Designing a minibinder for 6-carboxy-5,6,7,8-tetrahydropterin synthase

The target is 6-carboxy-5,6,7,8-tetrahydropterin synthase from Eubacteriales: MIDYYKCQYHFNASHSFDGNKEQAHSHTFTMILYIRNYSGRDMDFKRLDRMIEIFLGRYEGMYLNELPCFAGNASIEAIGDYFYEQLKIKLSELNAELMQLDIGDTPLGVYQVCDRILLPTVNEKRSRENLEAILFYKKQMPDQKK

The starting binder is: ELEFEVDVEEEEDEDERRITIIVRVLNKLDDEDDEEELVLLLLQATNLEDGVPVFIRKDDDDDDDGGPQFKVILYYKN

Predicted complex (target, then binder):
Amino acid sequence: MIDYYKCQYHFNASHSFDGNKEQAHSHTFTMILYIRNYSGRDMDFKRLDRMIEIFLGRYEGMYLNELPCFAGNASIEAIGDYFYEQLKIKLSELNAELMQLDIGDTPLGVYQVCDRILLPTVNEKRSRENLEAILFYKKQMPDQKK
Amino acid sequence: ELEFEVDVEEEEDEDERRITIIVRVLNKLDDEDDEEELVLLLLQATNLEDGVPVFIRKDDDDDDDGGPQFKVILYYKN
Repeated sequence: MIDYYKCQYHFNASHSFDGNKEQAHSHTFTMILYIRNYSGRDMDFKRLDRMIEIFLGRYEGMYLNELPCFAGNASIEAIGDYFYEQLKIKLSELNAELMQLDIGDTPLGVYQVCDRILLPTVNEKRSRENLEAILFYKKQMPDQKK
Repeated sequence: ELEFEVDVEEEEDEDERRITIIVRVLNKLDDEDDEEELVLLLLQATNLEDGVPVFIRKDDDDDDDGGPQFKVILYYKN
């Protein structure tokens, strides 16, 4: 039994473009995790949520530029790359794989990180209808690979 | 080429509505990387409701010569 999950989390922090704390801006960051559970058991979502919340708690309310992990660069890309590597390790301890991480400080600015080439993230409201349209479209195309 | 069969099941009680989209891949996937790319496509095409995870369960069908079957499970509150 292999299960896959898309989970969303939020945290609040500030960062600055130029490293000047007086120019820092606070954001609510949205993080989406795409997880493969290969443990052979149902995911314990209470344990997962607790682990993620403890992890994010290290950054909650912080000025990220001051943290050693973001020395010199607390851009959304730097945050995303660092969180991806750290959470890969933590999820592997739960016998799960982090397939992709999305992180954004605005609804329109989402940074995605993974080890594979991926399709763009879909931000539309009716994912069921979009999924059906995608699969229906692909079924009608002759000799289509992925 | 990839070929799919898609079915949709819906269950509703007084507090919640569950939609299960059953995606049967008719081809064999030769590579774990191809499977992961397909799963990510399915997850990315799915909108999140706030605080509600999207589930996909891979289920090998009883048919030994076919590809995998995925159940995409969406929960909505009434």

Every structure and outcome here is a computed prediction, and none has been measured.

1. The starting binder, our template, takes V to R at position 39 and V to E at position 54. Its V39 rests on target Y4, and V54 pairs backbones with target K6. True or false: predicted binding stays about equal? False; it weakens. No reliable pose emerges, perhaps because charges suit these packing sites poorly.

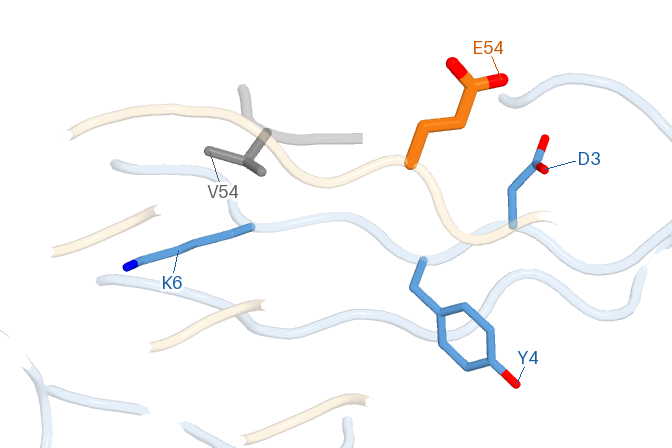
V to E at position 54 is overlaid on the template's pose, with the old side chain gray, the new orange, and target D3, Y4 and K6 blue. Here and below, any dashes link polar atoms that lie close in one sampled model; the text counts only contacts that most of the models share.

2. How would binding shift with L to W at position 2, I to D at position 21 and V to M at position 39, of which only the last steadily touches the target, at Y4? It is predicted to weaken. Placement is uncertain; aspartate may disturb the fold by replacing a hydrophobic strand residue.

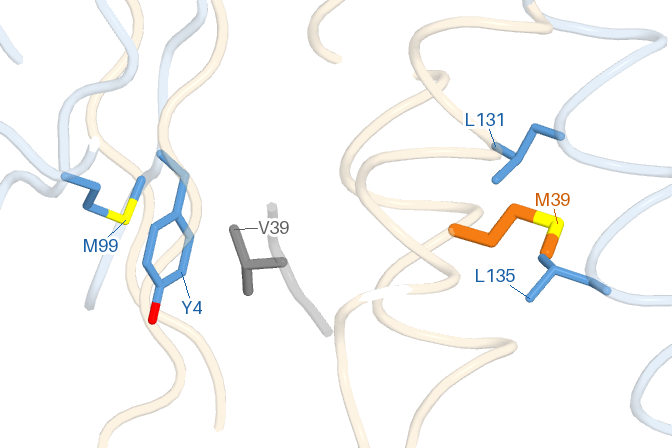
V to M at position 39 is overlaid near target Y4, M99, L131 and L135.

3. Is binding impaired by I to V at position 19, a strand site without steady target contact? Yes, in the prediction. The mutant cannot be placed reliably, and the contacts do not explain why.

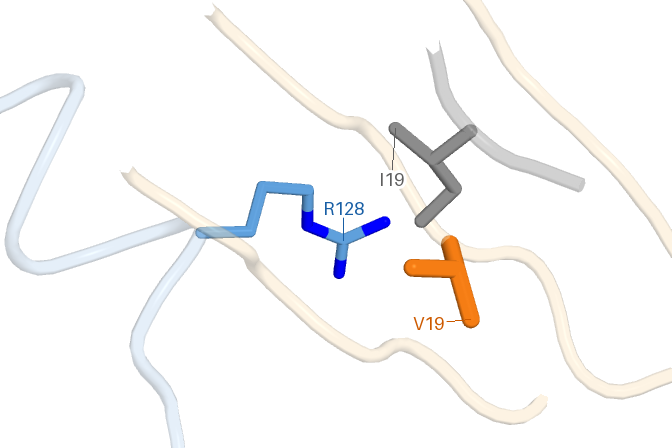
I to V at position 19 is overlaid near target R128.

4. The binder's helical L43 lies against target Y5, K6 and Y34, with a backbone hydrogen bond to K6. Does L to S at position 43 damage binding? It does; modelled binding suffers. No dependable pose results, and serine is probably too small and polar for this patch.

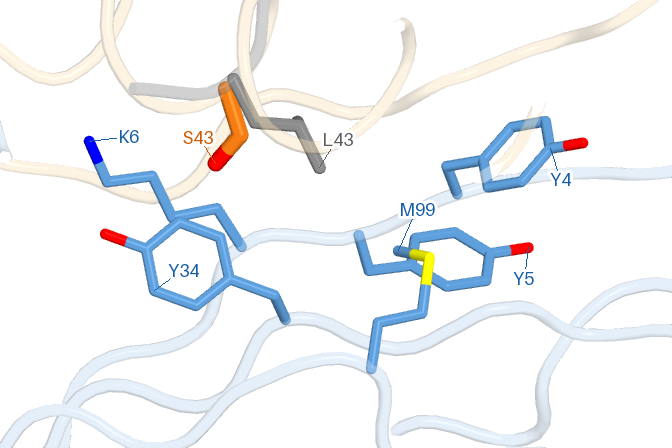
L to S at position 43 is overlaid near target Y5, K6 and Y34.

5. On the helix, binder E36 touches target M99 and forms a salt bridge with R116, but sits near the like-charged E97; binder L41 has no steady contact. Do E to Y at position 36 and L to F at position 41 tend to improve or spoil binding? They improve predicted binding, and this mutant becomes the template. In a shifted pose, Y36 hydrogen-bonds to target E97 and lies against M99 and R116, while binder F41 reaches target R128 and L131. Less repulsion and more packing may both contribute.

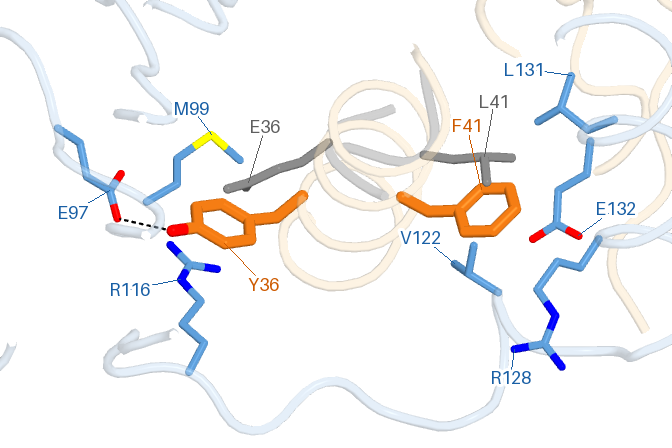
E to Y at position 36 and L to F at position 41 appear with target E97, M99, R116, R128 and L131.

6. Binder L40, on the helix, touches target Y34 and M99. True or false: L to M at position 40 leaves binding about equal? False; it is predicted to strengthen, and the substitution is kept. Methionine retains both partners and adds target Q100 and L118, probably because its flexible chain reaches farther.

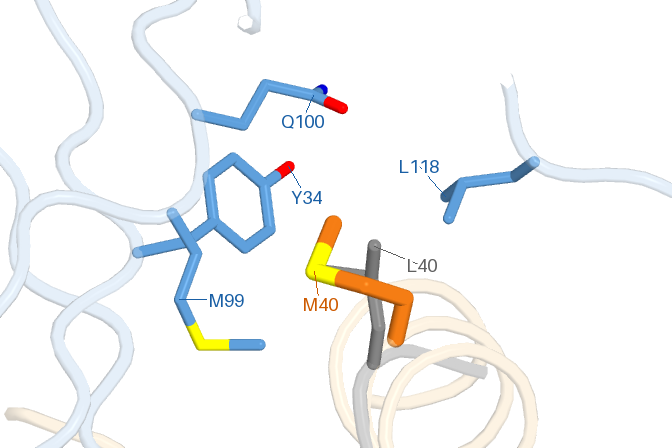
L to M at position 40 appears with target Y34, M99, Q100 and L118.

7. Binder I56 pairs backbones with target Y4 and packs against it; binder D60, in a loop, has no steady partner. How would binding shift with I to R at position 56 and D to E at position 60? It is expected to weaken greatly. The pose is unresolved; arginine may be a poor replacement for a compact, strand-favoring residue.

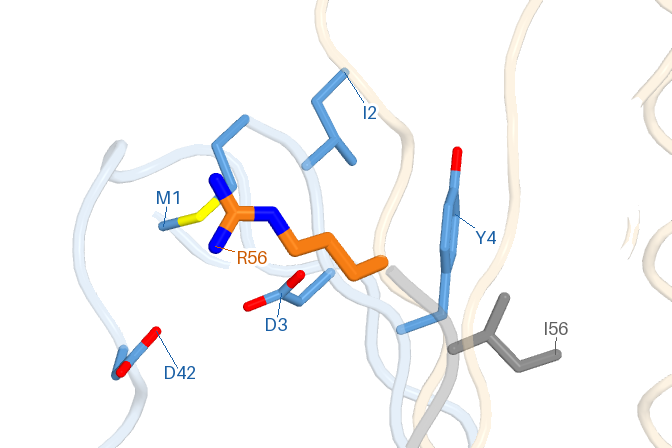
I to R at position 56 is overlaid near target I2, D3 and Y4.

8. Binder V39 touches target Y4, while binder Y76, on a strand, grazes target K138 and K139. Is binding impaired by V to L at position 39 and Y to D at position 76? Yes, as modelled. L39 adds target M99, but D76 has no steady contact and binder E35 loses its hydrogen bond to target Y4. Extra bulk or the loss of the ring could be responsible.

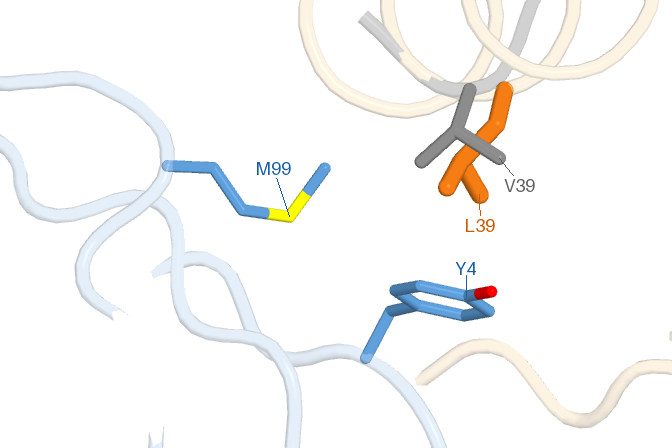
V to L at position 39 appears with target Y4 and M99.

9. The binder's strand residue R17 brushes target M141 and P142, and its loop residue D50 has no steady partner. Do R to Q at position 17 and D to L at position 50 damage binding? They do; predicted binding suffers badly. No trustworthy pose emerges, and such sparse contacts leave the loss unexplained.

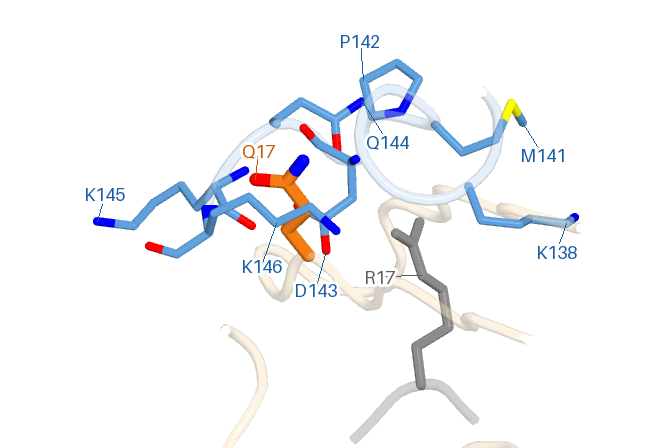
R to Q at position 17 is overlaid near target M141, P142 and D143.

10. Binder Y36 now hydrogen-bonds to the backbone of target M99 and touches M99, R116 and L118. Binder V39 meets target Y4, and binder D50 remains free. Do Y to E at position 36, V to I at position 39 and D to P at position 50 improve or spoil binding? They spoil computed binding severely. Placement is uncertain, but returning an acid to the vicinity of target E97 is a plausible cause.

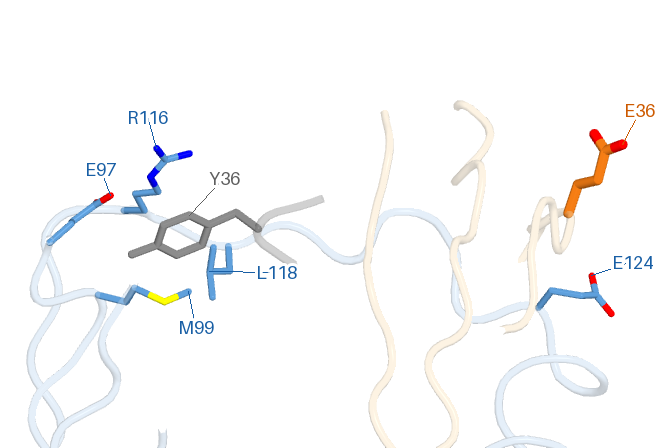
Y to E at position 36 is overlaid near target E97, M99, R116 and L118.

11. On the pairing strand, binder F55 touches target Y5 and F45, and binder I56 pairs with target Y4. True or false: F to K at position 55 and I to V at position 56 leave binding about equal? False; predicted binding improves, giving a new template. The pose shifts, and K55 lies along target Y5 and forms a salt bridge with D3, while binder V56 preserves the pairing. The complementary charge may help, though neither substitution is tested alone.

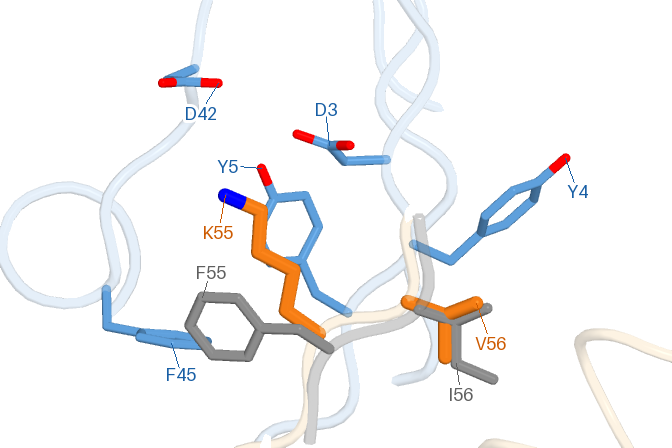
F to K at position 55 and I to V at position 56 appear with target D3, Y4, Y5 and F45.

12. Along the binder's helix, M40 touches target Y34, M99 and Q100; F41 touches target R128, L131 and E132; and L48 touches target F136 and K139. How would binding shift with M to W at position 40, F to V at position 41 and L to A at position 48? It is predicted to fall sharply. With no reliable pose, crowding at 40 and gaps at 41 and 48 are only possibilities.

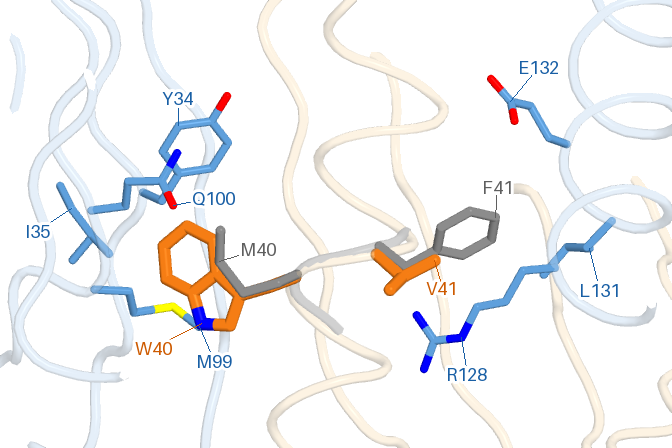
M to W at position 40 and F to V at position 41 are overlaid near target Y34, M99, R128 and L131.

13. The binder's strand residue V6 meets target I134 and K138, and its loop residue P53 meets target F45. Is binding impaired by V to A at position 6 and P to Y at position 53? Yes, in the model. The pose shifts, and Y53 touches target C7 and F45 and hydrogen-bonds to D49, but binder A6 loses steady contact. Binder L2 and V8 also lose contacts with the target's helix, which may outweigh the gains.

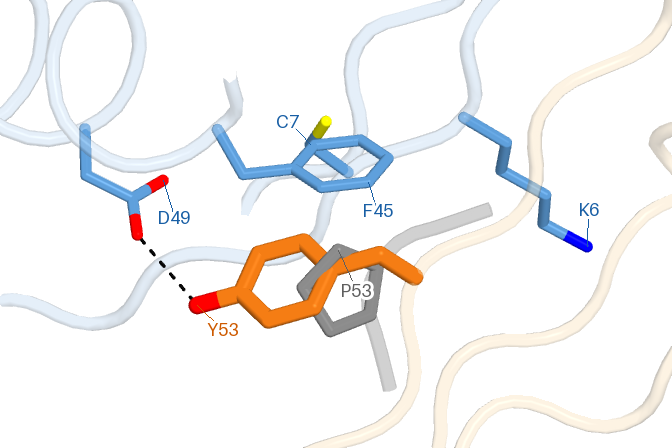
P to Y at position 53 appears with target C7, F45 and D49.

14. The binder's helical N47 hydrogen-bonds to target K6, and its V56 pairs with target Y4. Do N to W at position 47 and V to Y at position 56 damage binding? They do; computed binding suffers greatly. Y56 keeps the pairing, whereas W47 has no steady partner, suggesting that the lost polar contact matters.

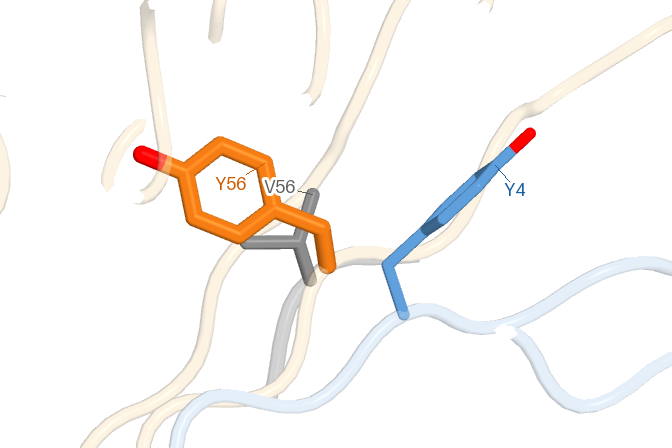
V to Y at position 56 appears with target Y4.

15. Binder L43 touches target Y4, Y5, K6 and Y34, while binder E35 and D50 only skim target Y4 and Q8, respectively. Do E to H at position 35, L to M at position 43 and D to M at position 50 improve or spoil binding? They improve predicted binding, and all are carried forward. M43 adds target M99, H35 has no steady contact, and M50 grazes target Q8 and T30. Fuller packing at 43 may help, as may shedding negative charge.

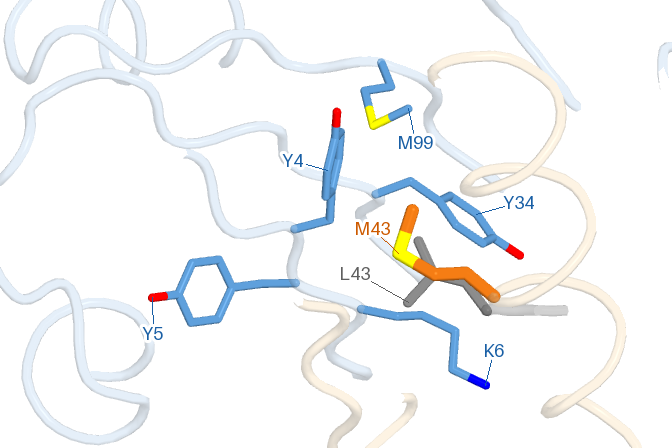
L to M at position 43 appears with target Y4, Y5, K6, Y34 and M99.

16. True or false: M to P at position 50, the loop site grazing target Q8 and T30, leaves binding about equal? True, as predicted, so the template stays. Proline still brushes target Q8, and so marginal a contact probably contributes little.

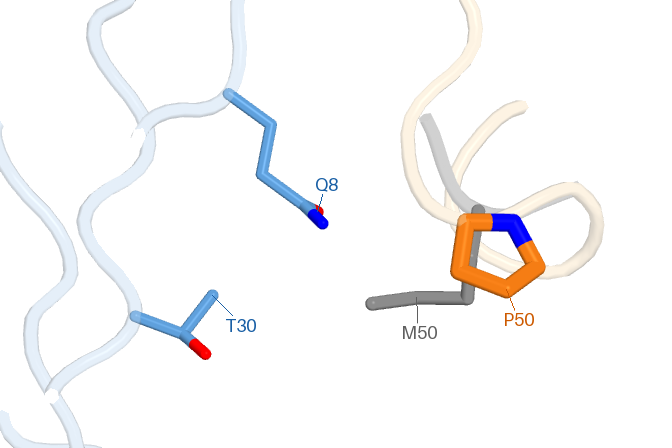
M to P at position 50 appears with target Q8 and T30.

17. Binder M43 spans target Y4, Y5, K6, Y34 and M99, and its neighbor Q44 touches target Y34. How would binding shift with M to L at position 43 and Q to E at position 44? It is expected to weaken greatly. E44 still touches target Y34, but L43 loses target M99, and binder N47 loses a hydrogen bond to target Y34. Shorter reach, the new charge or both may be responsible.

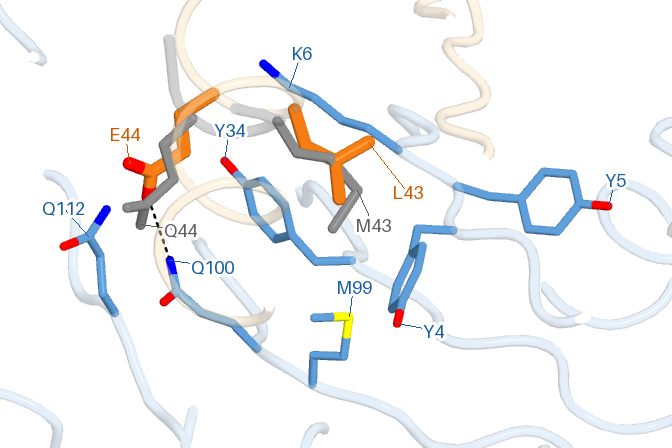
M to L at position 43 and Q to E at position 44 appear with target K6, Y34, M99 and Q100.

18. Is binding impaired by L to V at position 48, where the helix meets target F136? No, predicted binding is preserved, and the template stays. Valine still reaches that ring, so a smaller hydrophobic side chain seems sufficient.

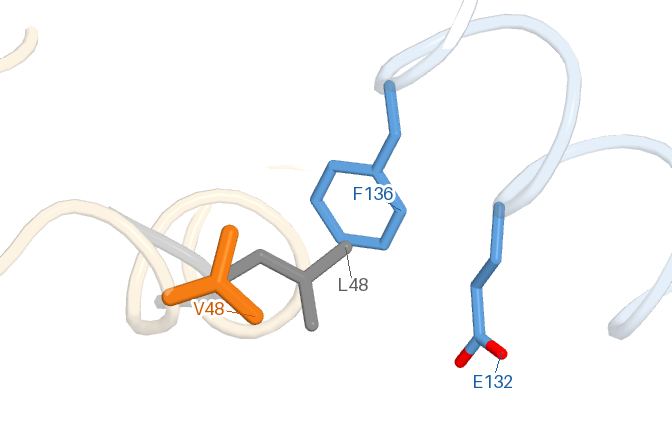
L to V at position 48 appears with target E132 and F136.

The best design is mutant 15, which includes the substitutions of mutants 5, 6 and 11 and is predicted to bind far better than the start: ELEFEVDVEEEEDEDERRITIIVRVLNKLDDEDDHYELVMFLMQATNLEMGVPVKVRKDDDDDDDGGPQFKVILYYKN

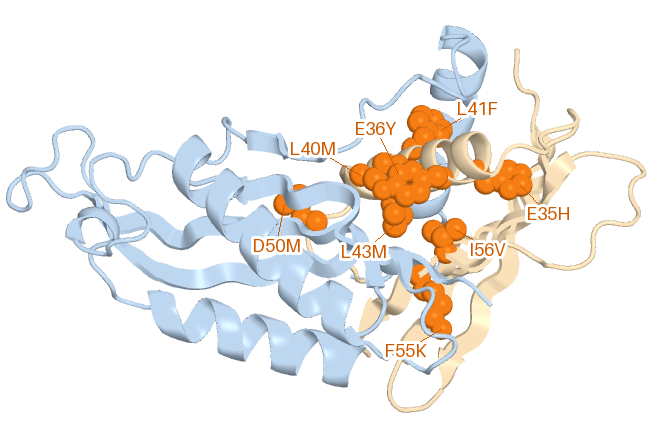
The final complex shows the target in pale blue and the binder in pale orange, with side chains that differ from the start as orange spheres.

The predictions favor a binder whose helix and pairing strand carry the interface. On the helix, they favor flexible methionines at 40 and 43 against target Y34 and M99, tyrosine at 36 beside target E97, and phenylalanine at 41 against target R128 and L131. Among the gains, only methionine 40 is isolated. The favored helix also keeps a small valine at 39 by target Y4, a hydrogen-bonding asparagine at 47 by target K6, and leucine or valine at 48 by target F136. On the strand, valines at 54 and 56 pair with target K6 and Y4, flanking a lysine near target D3.

The predictions argue against serine at 43 and against trimming binder I19, despite its lack of steady target contact. Less certainly, since these substitutions come in combinations, they disfavor acids at 36 and 44, charges at 21, 39, 54 and 56, tryptophan at 40 or 47, and smaller side chains at 6 and 41.